# A nanobody interface on a DUF4440 domain-containing protein

The nanobody covers a mixed surface on a DUF4440 domain-containing protein from Actinomycetes: hydrophobic side chains from strands and a helix, interspersed with acidic residues. All complexes here are modelled and all binding outcomes are predicted from them, not measured.

Target sequence: MDDTSEHAEFHDLLDRWAAAIVANDADAIASFAEPDWVIVGPEGGPSRLSDFLAVVRSGELTHSEMTFEILDVRRFGDIALVLAHGTNKGEWQGEPFSADEWVSEAFVRRADGWRCVQSALTPNYAAATPPTAR

Starting nanobody: QVQLQESGGGLVQAGGSLRLSCVASGRTISNMIMVWFRQAPGKERKFVAAIQGDRTDYAESVKGRFTISRDNAKNTVHLQMNSLKPEDTAVYYCHSAVFLVYLDYWGKGTQVTVSS

Backbone model:
Amino acid sequence: MDDTSEHAEFHDLLDRWAAAIVANDADAIASFAEPDWVIVGPEGGPSRLSDFLAVVRSGELTHSEMTFEILDVRRFGDIALVLAHGTNKGEWQGEPFSADEWVSEAFVRRADGWRCVQSALTPNYAAATPPTAR
Amino acid sequence: QVQLQESGGGLVQAGGSLRLSCVASGRTISNMIMVWFRQAPGKERKFVAAIQGDRTDYAESVKGRFTISRDNAKNTVHLQMNSLKPEDTAVYYCHSAVFLVYLDYWGKGTQVTVSS
């Protein structure tokens, strides 16, 4: 499998996971992750799949848009490391939010497909407008 | 919009106890990450304790002496502080965050002073 084919495979995978998230369908979302999946973000320590599913199921967290652009895929046997640029929009308890972020995902190969075991997110501060030059 | 209000601070002798409360208004906090921080005069703000779901975490310096808990019916987070030491003297801040979402909120803080 060449590099272009691997980018297409993981782009499709992330697009399908994003579609589940935008559908706000907790069971569909869960099908892309291992039960012991963890995520680390800028605002707190490691969160778990059960934490994510709880806020989706309660309706407190909704997403209306989510897009990924694959930057790199590195495969080591049954492990894949995926780096992406991501944007999304949604609401938390009715308050709108948007995000522009760097996304790191670790996937493991299972008989029925790739499953995410770990995610890390950091804000994309590069979108800040630089000061006007003289 | 979440507003956080701390209470329960004050002056206490070393070895004593205090119970801090952080009452949230405007939003339900039951599924948020709730954190206590403290800041001594002239020092950086430091992590004290956190609660998310049923999981808790503590700074090593307070482990075994402090207990974080949440009362979802009252939309309140507590910090029970036992065996207080002078080095626990600080302004204690309540903080809430939503994982996966860049929204966070801070209280105004409550002063804890532990005399020797």
């Amino acid at each position: 499998m060449d590099d272009t084919s691997e980018h297409a495979e993981f782009h499709d995978l992330l697009d399908r996971w994003a579609a589940a998230i935008v559908a706000n369908d907790a069971d569909a979302i869960a099908s892309f992750a291992e039960p012991d999946w963890v995520i680390v973000g800028p605002e707190g320590g490691p969160s778990r799949l059960s934490d994510f599913l709880a806020v989706v199921r309660s309706g407190e967290l909704t997403h209306s848009e989510m897009t990924f652009e694959i930057l790199d895929v590195r495969r080591f046997g049954d492990i894949a490391l995926v780096l992406a640029h991501g944007t999304n929009k949604g609401e938390w308890q009715g308050e709108p939010f948007s995000a522009d972020e760097w996304v790191s995902e670790a996937f493991v190969r299972r008989a029925d497909g790739w499953r995410c075991v770990q995610s890390a997110l950091t804000p994309n501060y590069a979108a800040a407008t630089p000061p006007t030059a003289r | 919009q979440v507003q956080l209000q701390e209470s329960g601070g004050g002056l206490v002798q070393a070895g004593g106890s205090l119970r801090l409360s952080c009452v949230a208004s405007g939003r339900t906090i039951s599924n948020m990450i709730m954190v206590w921080f403290r800041q001594a005069p002239g020092k950086e703000r430091k992590f004290v304790a956190a609660i998310q779901g049923d999981r808790t975490d503590y700074a090593e310096s307070v482990k075994g002496r402090f207990t974080i808990s949440r009362d979802n019916a009252k939309n309140t987070v507590h910090l029970q502080m036992n065996s207080l030491k002078p080095e626990d003297t600080a302004v204690y801040y309540c903080h809430s965050a939503v994982f996966l979402v860049y929204l966070d909120y801070w209280g105004k803080g409550t002063q804890v002073t532990v005399s020797s």

Numbering is sequential along each chain, not an antibody scheme. Target residues are labelled as such; all others are the binder's. Each design builds on the best so far, called the baseline.

## The acidic residues and neighbouring loops

Relative to the starting nanobody, N31H/A97R/L103R makes a better predicted binder. In CDR3, A97 only grazes target E43, whereas R97 lies against it and hydrogen-bonds to the backbone of target P42 and E43. R103 replaces leucine's packing against target E95 with a salt bridge and bonds to the backbone of target P96. In CDR1, H31 keeps asparagine's contacts with target V55 and E60. The arginines plausibly suit this acidic surface, though the credit cannot be divided. All three substitutions enter the baseline.

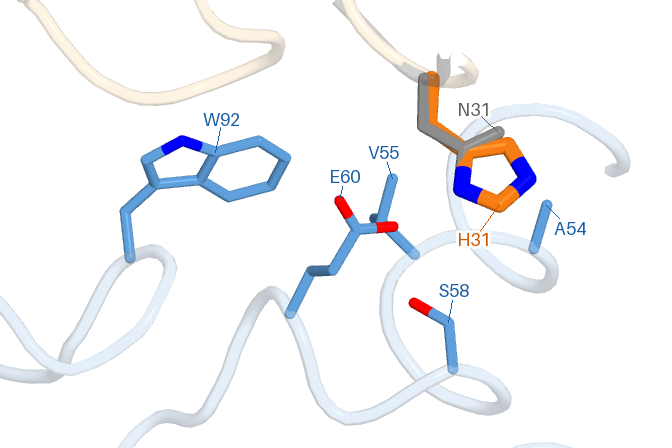
N31H beside target V55, E60 and W92, with the old side chain gray, the new one orange and target residues blue. Only one of the repeated predictions is pictured each time, with dashes for its possible hydrogen bonds; a bond that most other predictions lack is treated as absent in the text.

In the R97Q design, predicted recognition of the target is far poorer than in the baseline. Glutamine loses the hydrogen bonds to the target backbone and merely brushes target E43 and G44. This loop appears to need arginine's reach, its charge, or both.

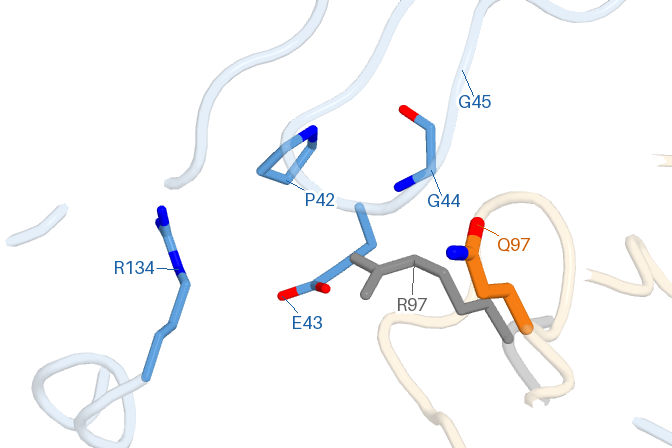
R97Q beside target P42, E43 and G44.

In terms of predicted binding, R55W/Y102R is a large step backward. In the baseline, R55 of CDR2 forms a salt bridge with target D51, while Y102 of CDR3 rests against target P42 and P123 and hydrogen-bonds to target E101. The new complex cannot be modelled reliably, so its contacts are unknown.

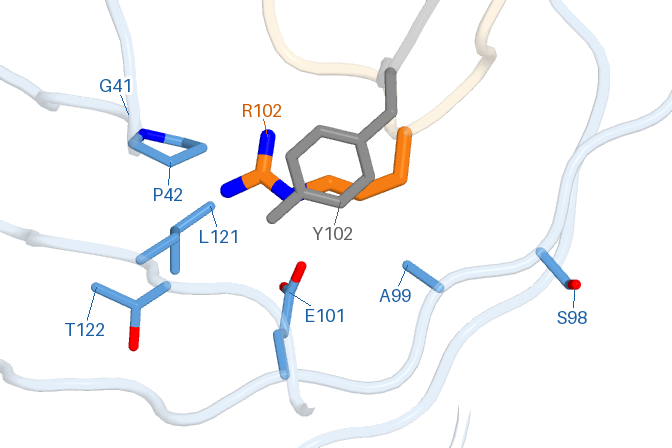
Y102R near target P42, A99 and E101.

Predicted binding after H31A: reduced. Histidine lies against target V55 and hydrogen-bonds to target E60, while alanine hardly reaches either. The position seems to need a longer side chain with a polar group.

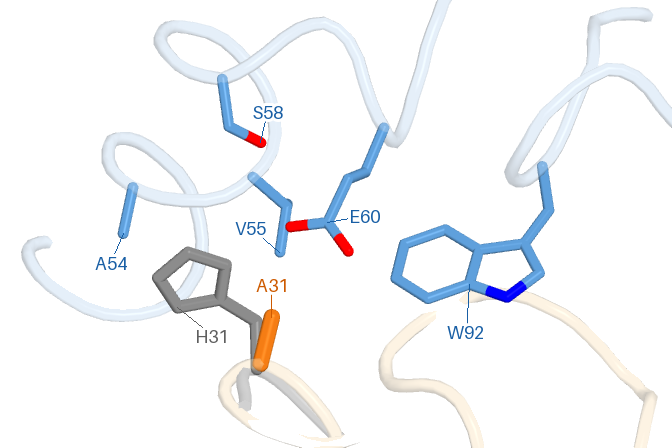
H31A near target V55, E60 and W92.

Relative to the baseline, T28S/D57S makes a better predicted binder. S28 in CDR1 keeps threonine's backbone hydrogen bond to target Q93, and position 57 in CDR2 has no lasting contact before or after. The contacts do not explain the gain, although shedding a negative charge may help against an acidic target. Both substitutions carry forward.

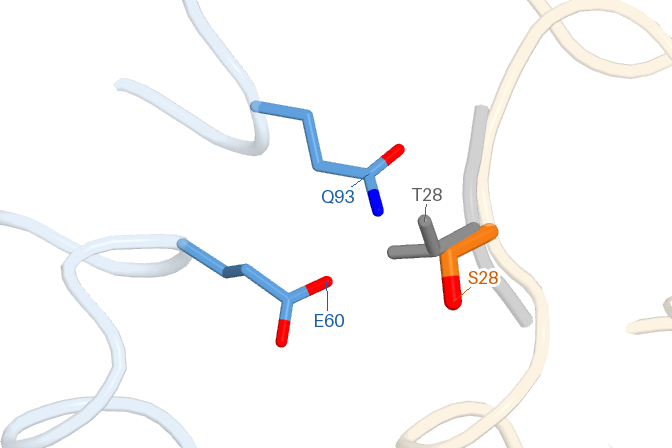
T28S near target E60 and Q93.

## The hydrophobic patch and its edges

In the R27H/V98W design, predicted recognition is far poorer than in the baseline. H27 in CDR1 still meets target Q93, and W98 in CDR3 adds target L61 to valine's contact with target W92. Elsewhere, R55 and F99 gain contacts, but H31 and Q52 lose their hydrogen bonds to target E60 and S47, respectively. The bulky indole may shift how the binder sits, although R27H could also contribute.

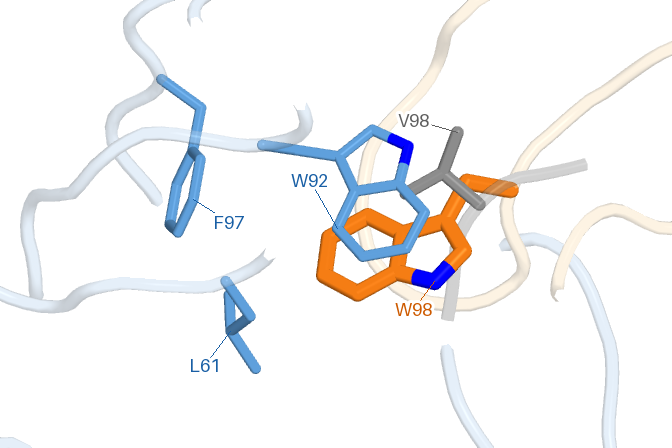
V98W among target L61, W92 and F97.

For computed binding, R27Y/R55Y/F99Y is a major setback. In the baseline, R27 touches target Q93, R55 pairs with target D51, and F99 of CDR3 nestles against target I39, S47 and F52. No dependable pose emerges. Losing two positive charges could be costly, as could adding a hydroxyl to a largely nonpolar site.

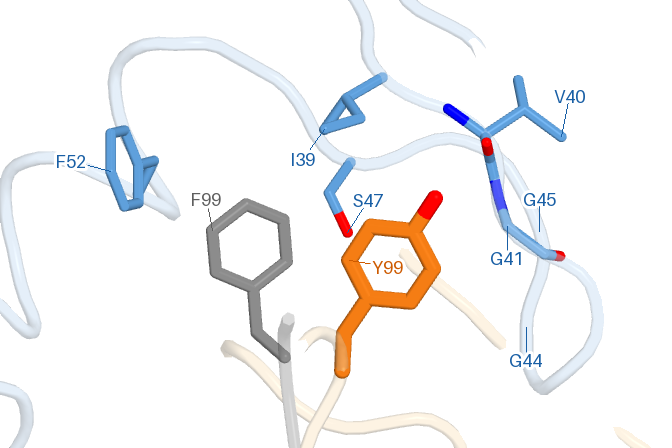
F99Y near target I39, S47 and F52.

Modelled binding after F99M/R103G: sharply reduced. These substitutions remove both the aromatic ring against target I39 and F52 and the salt bridge to target E95. The binder's placement becomes uncertain, and the two losses cannot be weighed separately.

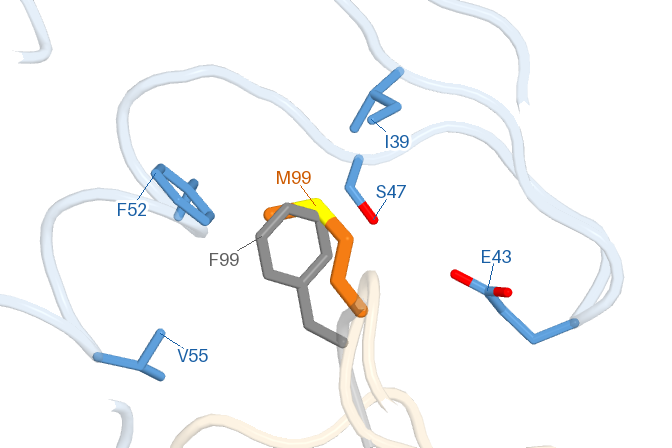
F99M near target I39, F52 and V55.

Relative to the baseline, S28T/R103T makes a poorer predicted binder. Position 28 retains its backbone bond to target Q93, but T103 holds neither of arginine's links to target E95 and P96. The contacts point toward position 103, without isolating it.

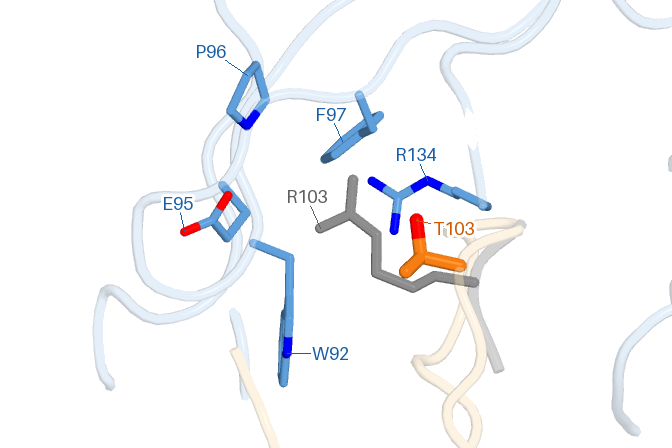
R103T beside target W92, E95 and P96.

## The CDR2 and CDR3 faces

In the Q52Y design, computed recognition is much poorer than in the baseline. Q52 in CDR2 hydrogen-bonds to target S47 and lies against target D51. Tyrosine yields no trustworthy complex; its rigid ring may be too large to reproduce that polar contact.

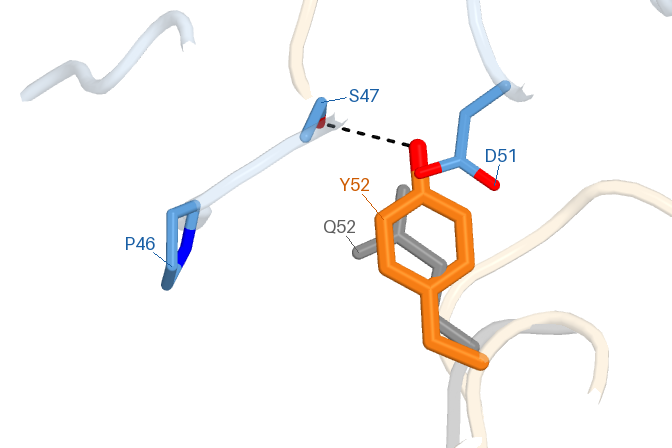
Q52Y beside target P46, S47 and D51.

In terms of predicted binding, Q52F/R103L is a step backward. The binder's F52 still touches target D51 but cannot hydrogen-bond to target S47. L103 rests against target W92 and E95, giving up the salt bridge and backbone bond. F99 and Y105 gain contacts, which apparently do not make up for the lost polar interactions.

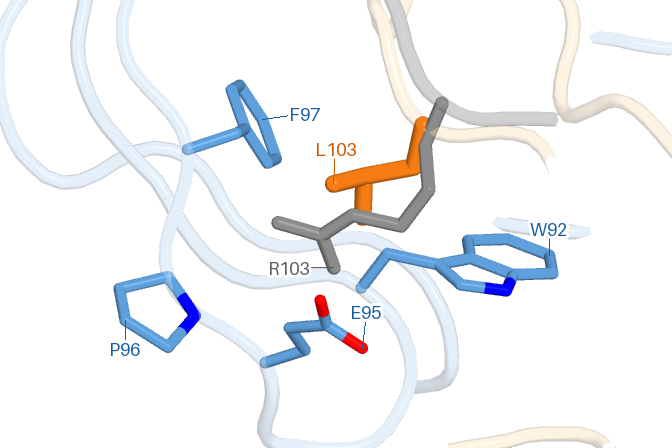
R103L beside target W92, E95 and P96.

Expected binding after S28Q/R55Q/F99Q: greatly reduced. S28 bonds to target Q93 through its backbone, which glutamine could in principle preserve. The charge R55 offers target D51 and the ring F99 offers target I39 and F52 are both gone, making them likelier causes, but there is no reliable pose to check.

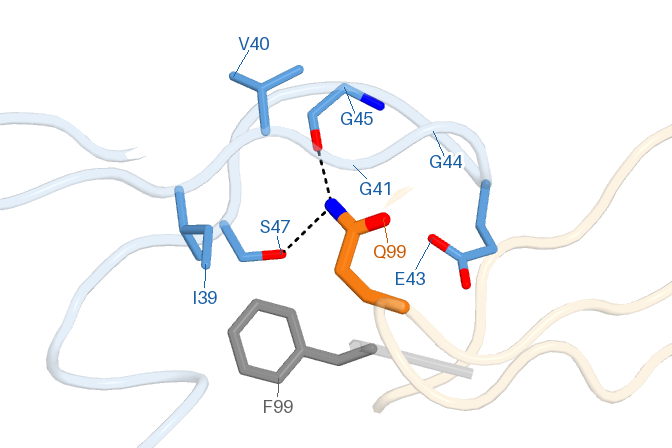
F99Q near target I39, E43 and S47.

Relative to the baseline, Q52Y/Y102N makes a far poorer predicted binder, with no settled placement. Asparagine is probably too small to span target P42, A99, E101 and P123 as Y102 does. However, Q52Y alone already causes a large loss, so this design says little about position 102.

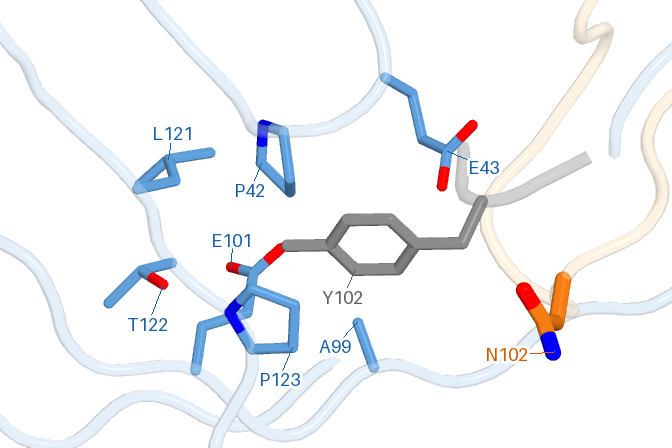
Y102N, laid onto the earlier design's pose, near target P42, E101 and P123.

## Around target W92 and the D51 helix

In the M32L design, predicted recognition is poorer than in the baseline. Both side chains at this CDR1 position lie against target W92, so the contacts leave the loss unexplained. Methionine's flexible, sulfur-containing chain may fit the indole better than branched leucine.

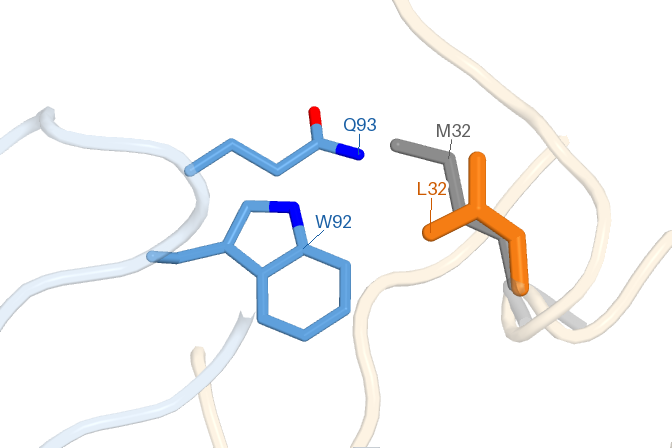
M32L beside target W92 and Q93.

For modelled binding, M32F/V101M/D104K is a large step backward. In the baseline, M32 meets target W92, V101 in CDR3 meets target F97, and nearby D104 has no persistent partner. Larger side chains may crowd the two target rings, but the complex is too uncertain to show this.

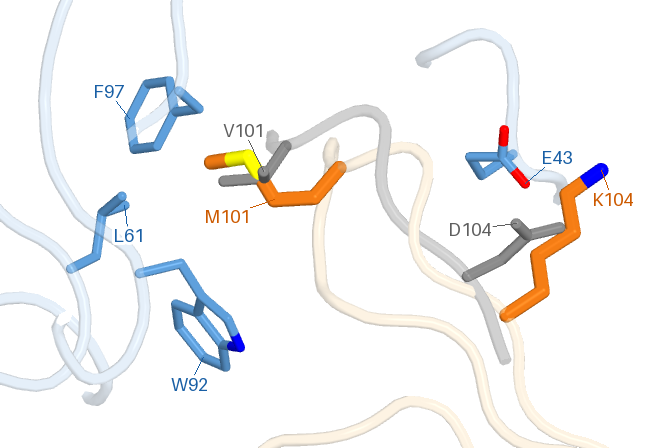
V101M and D104K near target E43, W92 and F97.

Predicted binding after G53F: improved. Glycine at this CDR2 position makes no stable contact, whereas phenylalanine lies against target D51 and A54 on the helix. Q52 stops packing against target D51, and H31 gains packing against target E60. The ring probably helps by covering helix surface that glycine cannot reach. G53F joins the baseline.

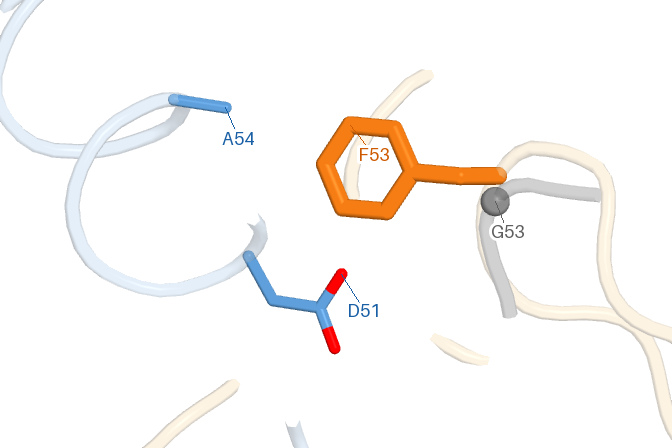
G53F beside target D51 and A54.

Relative to this baseline, Q52F/S57T/L100I makes a poorer predicted binder. The binder's F52 trades hydrogen bonds to target S47 and D51 for simple packing against the latter. Position 57 still has no steady contact, and I100 in CDR3 keeps leucine's contacts with target I39, F52 and E43. The lost hydrogen bonds are the most visible explanation, though isoleucine's different branching may also matter.

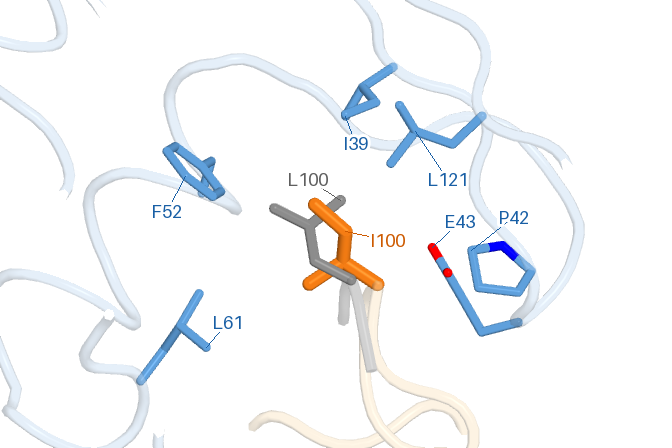
L100I near target I39, E43 and F52.

## The whole interface

The best design carries T28S/N31H/G53F/D57S/A97R/L103R. It is predicted to bind far better than the starting nanobody, and its interface is modelled with confidence.

Final nanobody: QVQLQESGGGLVQAGGSLRLSCVASGRSISHMIMVWFRQAPGKERKFVAAIQFDRTSYAESVKGRFTISRDNAKNTVHLQMNSLKPEDTAVYYCHSRVFLVYRDYWGKGTQVTVSS

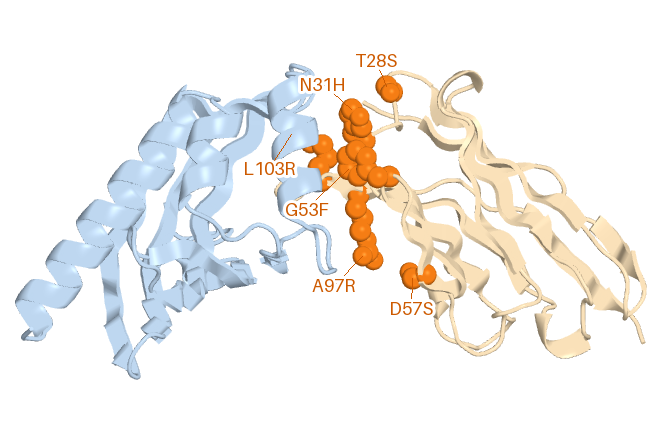
The final complex, with the target pale blue, the binder pale orange and side chains that differ from the start as orange spheres.

The predictions favor a hydrophobic core flanked by long polar side chains. F99 and L100 cover target I39 and F52, M32 and V98 meet target W92, V101 meets target F97, and Y102 combines ring packing with a hydrogen bond to target E101. Of these preferences, only methionine over leucine at 32 is tested alone.

Around that core, single substitutions support arginine at 97 for the target E43 loop, histidine over alanine at 31 for target E60, glutamine at 52 for target S47, and phenylalanine at 53 against the helix. Combined substitutions suggest keeping R55 and R103 for salt bridges to target D51 and E95.

The predictions disfavor aromatic residues at 52, shorter side chains at 31, 97 and 103, and, with less certain attribution, replacing F99 or adding bulk against target W92 and F97. They favor extending the packing onto the helix while preserving the surrounding hydrogen bonds and salt bridges.